Client: What is the target, and where does the binder sit?

Consultant: It is an RraA-like protein from Eurotiomycetidae. The site spans a strand edge, neighboring helices and nearby loops.

Client: Here is the target sequence: MPTTLEEKLAILQNYSACDVSDALLKLQPQTPGTPARAGYLADLTLHPSPSPINHPKIKTIAPASTIKFLPKNAPDPPLPLPTQTHHPTLIPKSTPWADLTPAHTIMVLEQPPHQHCAVVGGINALRMKQLGARGVVVGGRVRDMAEIGASGLGVWARGGSTIGSGAEARAGVWGGG

And the starting 66-residue minibinder: GKRRQIFVIIDSSDDGSVRSEEELYTKVDENGKTAFQRLVDFLNSLLYPSDDSDDPVIVILGVKSN

Consultant: The binder's first strand pairs with target T60, A62 and A64, its second helix covers the target's helices, and its second strand meets target G39 and L41. All structures and outcomes here are model predictions, plausible but untested. Each variant is compared with the reference, the best design so far.

Client: What about F to D at position 7 with L to Y at position 39?

Consultant: This is a much poorer predicted binder, with no reliable placement on the target. In the reference, binder F7 rests against target L5, L9, A62 and P63, and binder L39 against target Y15, D19 and A23. A charge in the first, greasy patch or a bulky ring in the second could be responsible.

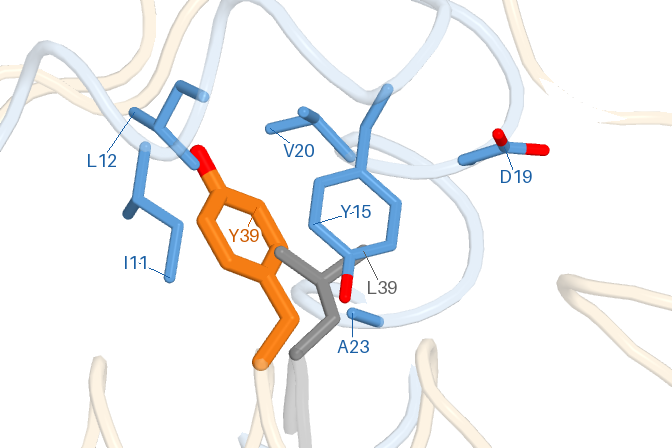
L to Y at position 39, overlaid on the earlier pose near target Y15, D19 and A23, with the old side chain gray, the new orange and target residues blue. Each close-up shows one of several predicted models, with close polar atoms joined by dashes; the text follows the consensus of the predictions, so the two can differ.

Client: And I to V at position 10 with L to Q at position 39?

Consultant: Computed binding goes down. The shorter valine keeps its backbone hydrogen bond to target T60 and still touches W156, but loses I106. Glutamine retains only target Y15, and binder A35 loses its hydrogen bond to that tyrosine. Thinner nonpolar packing at either position may explain it.

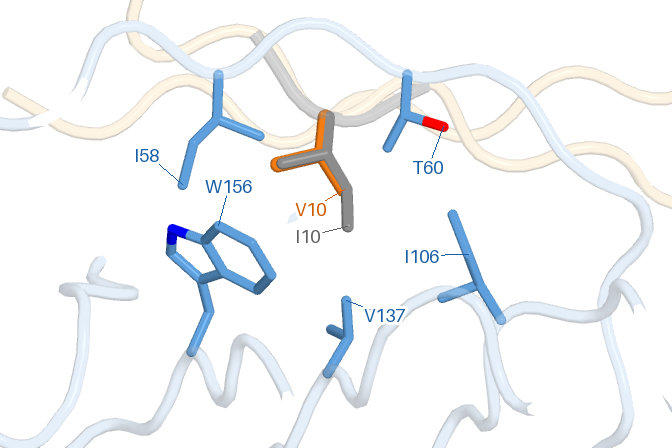
I to V at position 10, with target T60, I106 and W156.

Client: F to M at position 7 with L to R at position 43?

Consultant: The pair is predicted to be very harmful, and the model cannot settle on a complex. Binder L43, in the second helix, normally touches target L24, where arginine would bring charge into a hydrophobic contact. Losing the ring at position 7 may also matter.

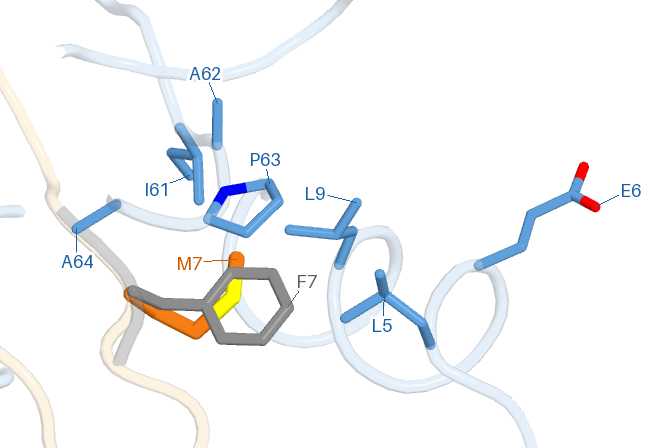
F to M at position 7, with target L5, L9, A62 and P63.

Client: What does F to Y at position 7 do alone?

Consultant: It is predicted to be harmless, with no gain. Tyrosine touches the same target L5, L9, A62 and P63, suggesting that this patch accepts either aromatic ring.

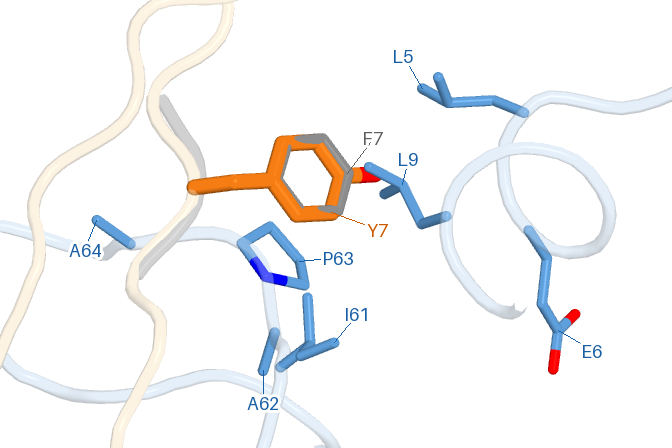
F to Y at position 7, with target L5, L9, A62 and P63.

Client: L to M at position 24, in the first helix?

Consultant: Computed binding stays about level. Methionine, similarly sized and nonpolar, lies against target Y15 and D19 as leucine does. The reference stands.

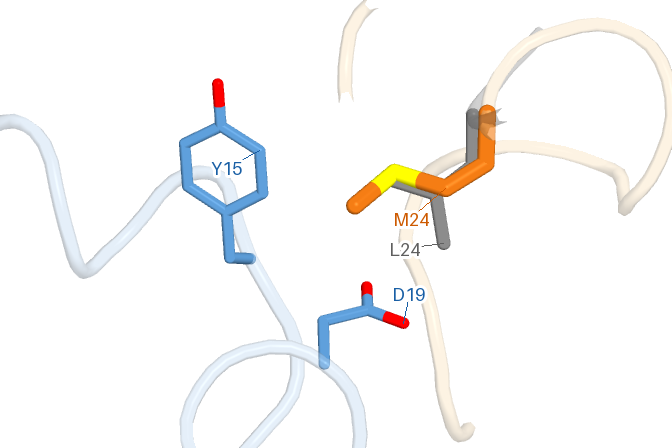
L to M at position 24, with target Y15 and D19.

Client: V to I at position 63, in the second strand?

Consultant: This is computed to be favorable and becomes the reference. Isoleucine keeps valine's contacts with target L41, L44 and V137, though not W156. It gains no partner, but its extra carbon may fill this hydrophobic pocket more snugly.

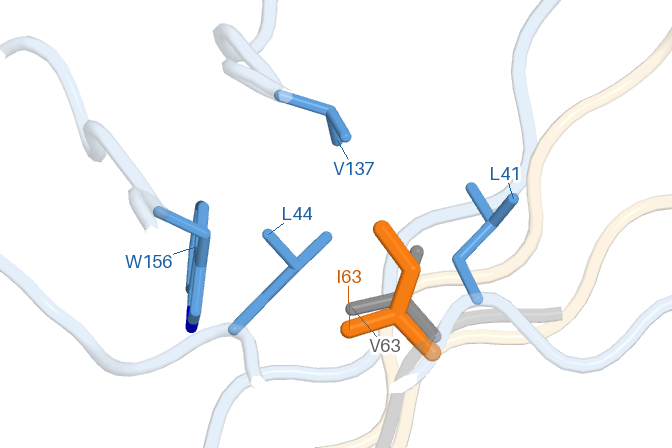
V to I at position 63, with target L41, L44, V137 and W156.

Client: And I to S at position 63?

Consultant: That variant is expected to be a weaker binder. Small, polar serine makes no lasting contact with the pocket. Nearby, binder L61 loses target L41, and binder G62 loses its backbone hydrogen bond to target G39, so the larger side chain probably anchors the strand.

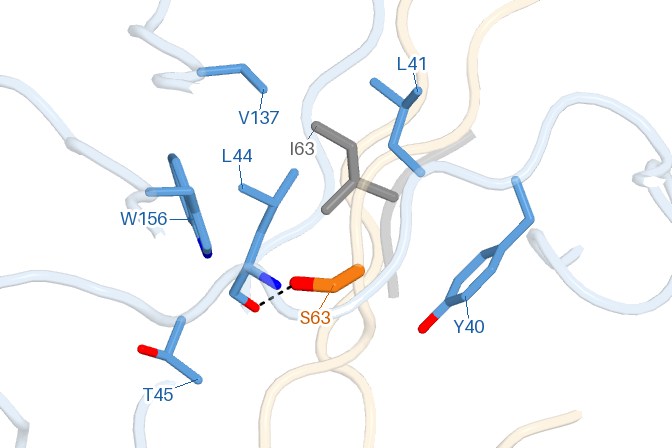
I to S at position 63, with target L41, L44 and V137.

Client: R to Q at position 3?

Consultant: Computed binding hardly moves. Arginine, in the binder's opening loop, hydrogen-bonds to target T85, whereas glutamine only grazes T85 and H86. That bond seems dispensable, though the reference keeps arginine.

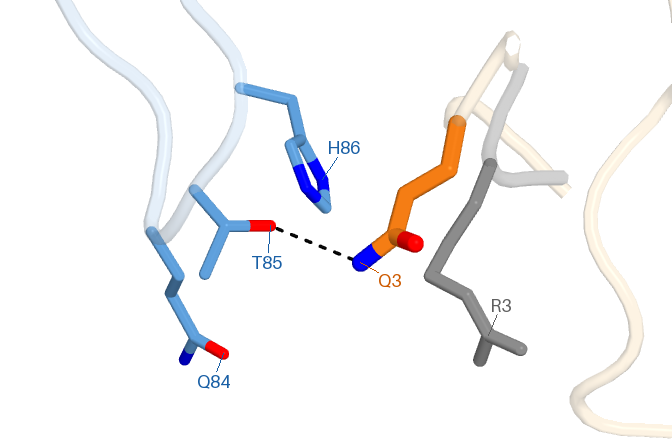
R to Q at position 3, with target T85 and H86.

Client: L to M at position 47 with G to V at position 62?

Consultant: Together they make a better predicted binder, the new reference. Valine preserves glycine's backbone hydrogen bonds to target G39 and L41 and adds packing against A17 and G39, while binder K64 also reaches target A17. Methionine, in the second helix, keeps target L24 but loses L27. Valine suits strands and is the likelier contributor, but neither change is tested alone.

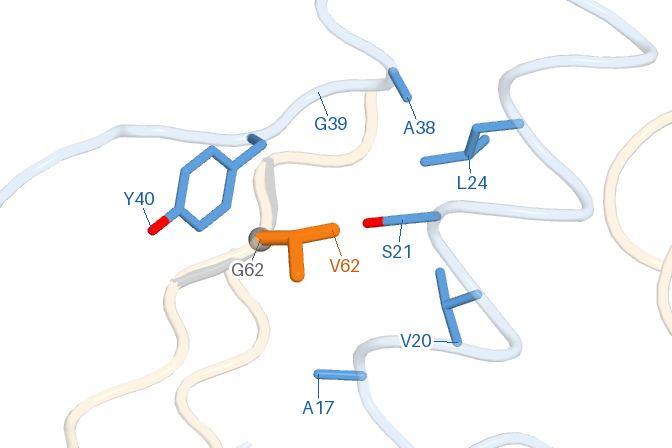
G to V at position 62, with target A17 and G39.

Client: N to W at position 44?

Consultant: The change is computed to be neutral and is not kept. Both side chains touch only target L27 from the second helix, so the large ring apparently finds little more to cover.

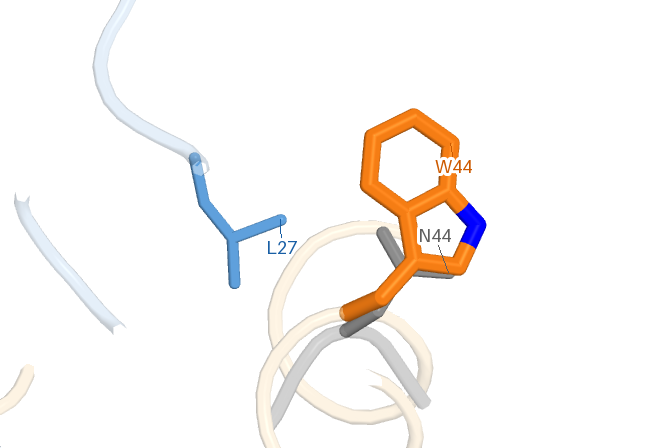
N to W at position 44, with target L27.

Client: V to T at position 62 with I to T at position 63?

Consultant: These are computed to be unfavorable. Binder T62 touches target L44 instead of A17 and G39, and both its backbone hydrogen bonds disappear. Binder T63 leaves the pocket for target Y40. Threonine is branched like the residues it replaces, so its polarity may be what displaces the strand.

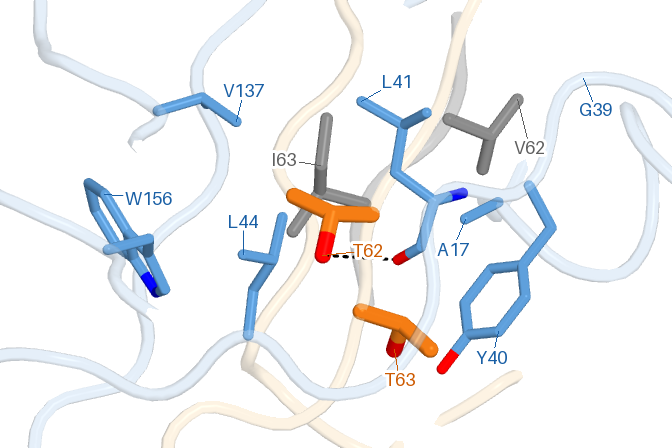
V to T at position 62 and I to T at position 63, with target A17, G39, Y40, L41 and L44.

Client: D to N at position 11 with L to H at position 39?

Consultant: Computed binding goes down sharply. Asparagine still touches target A17 but lacks aspartate's hydrogen bond to its backbone. Histidine keeps leucine's partners, adds target V20 and bonds to the backbone of target D19, yet binder L24 and A35 both lose target Y15. Those losses may outweigh the gains, and either change could be the cause.

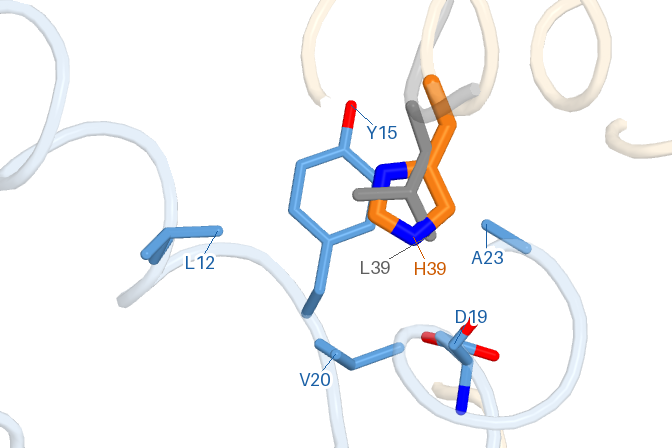
L to H at position 39, with target Y15, D19, V20 and A23.

Client: V to G at position 62 with I to V at position 63?

Consultant: Restoring these starting residues is predicted to be very harmful. Glycine keeps the backbone bonds but gives up packing against target A17 and G39. Valine regains target W156, while binder S65 loses its hydrogen bond to it. Nonpolar bulk on this strand seems to matter.

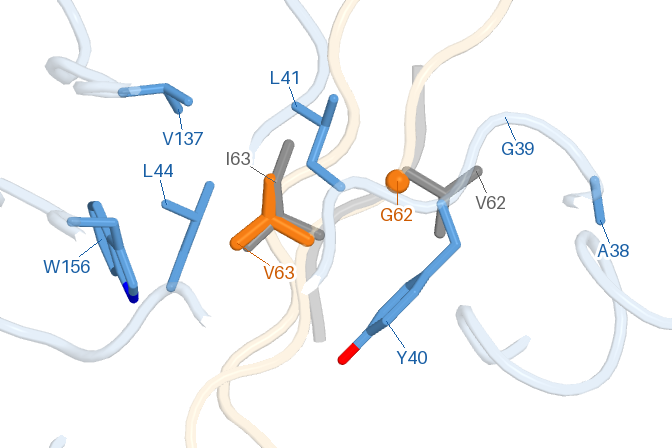
V to G at position 62 and I to V at position 63, with target G39, L41, V137 and W156.

Client: A to R at position 35, in the second helix?

Consultant: It is an equally good predicted binder, so the reference stands. Arginine keeps the backbone hydrogen bond to target Y15, leans against that residue and bonds to the backbone of target N14. Binder L24 loses target Y15, perhaps canceling the benefit.

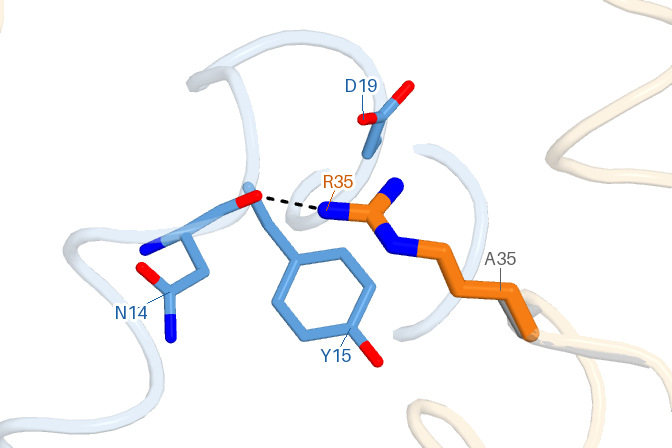
A to R at position 35, with target N14 and Y15.

Client: F to D at position 42 with I to N at position 60?

Consultant: A far weaker binder is expected. Binder F42 covers target K8, I11 and L12, but aspartate reaches only I11. On the second strand, asparagine gives up isoleucine's contact with target L24 and just brushes G39. Both changes put polar groups where nonpolar packing was, so either could be costly.

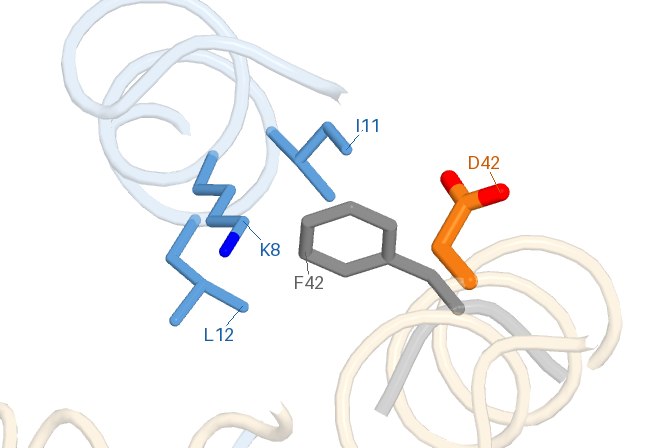
F to D at position 42, with target K8, I11 and L12.

Client: I to T at position 58, in the second strand?

Consultant: This is predicted to be helpful and becomes the reference. Neither isoleucine in the preceding reference nor threonine touches the target consistently. Elsewhere, binder F7 trades target A62 for K8, binder L39 gains target V20, and binder I10 loses target V137. These shifts do not clearly explain the improvement.

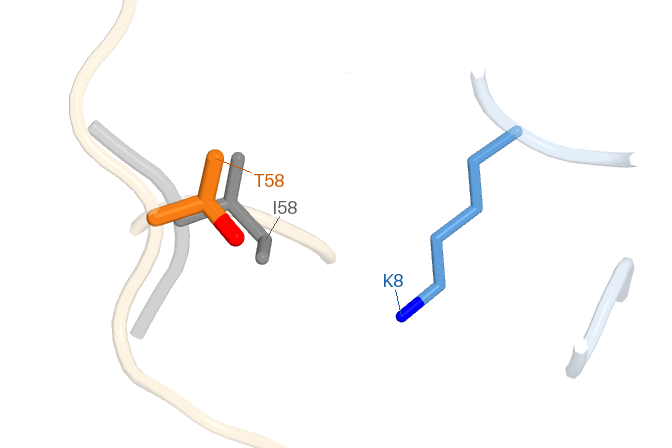
I to T at position 58, with target K8.

Client: Which design is best overall?

Consultant: That variant, a much better predicted binder than the start, carrying M47, T58, V62 and I63: GKRRQIFVIIDSSDDGSVRSEEELYTKVDENGKTAFQRLVDFLNSLMYPSDDSDDPVTVILVIKSN

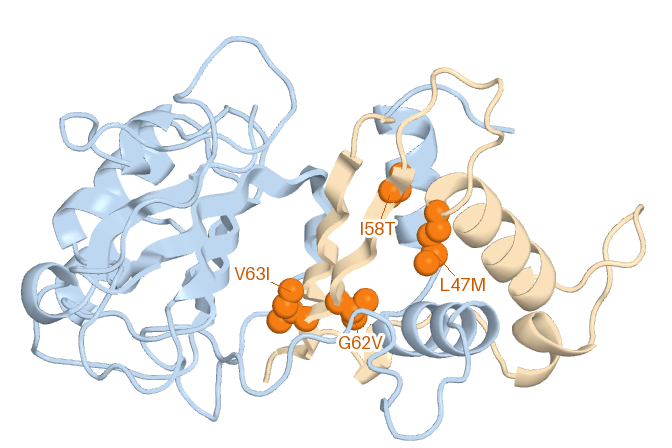
The final complex, with the target pale blue, the binder pale orange and side chains that differ from the start as orange spheres.

Client: So what does this target want?

Consultant: The predictions favor backbone pairing from binder positions 6, 8, 10 and 62, supported by nonpolar side chains. The clearest preference is isoleucine at 63, against target L41, L44 and V137. Valine at 62, with methionine at 47, is also favored, as is threonine at 58, for unclear reasons. Either phenylalanine or tyrosine suits position 7.

Paired changes suggest, less firmly, keeping binder I10, L39, F42, L43 and I60 for hydrophobic packing, and D11 for its bond to target A17. Binder positions 3, 24, 35 and 44 tolerate the substitutions tried. The predictions argue against shrinking the side chains at 62 and 63 together, and against polar or charged groups in the hydrophobic contacts.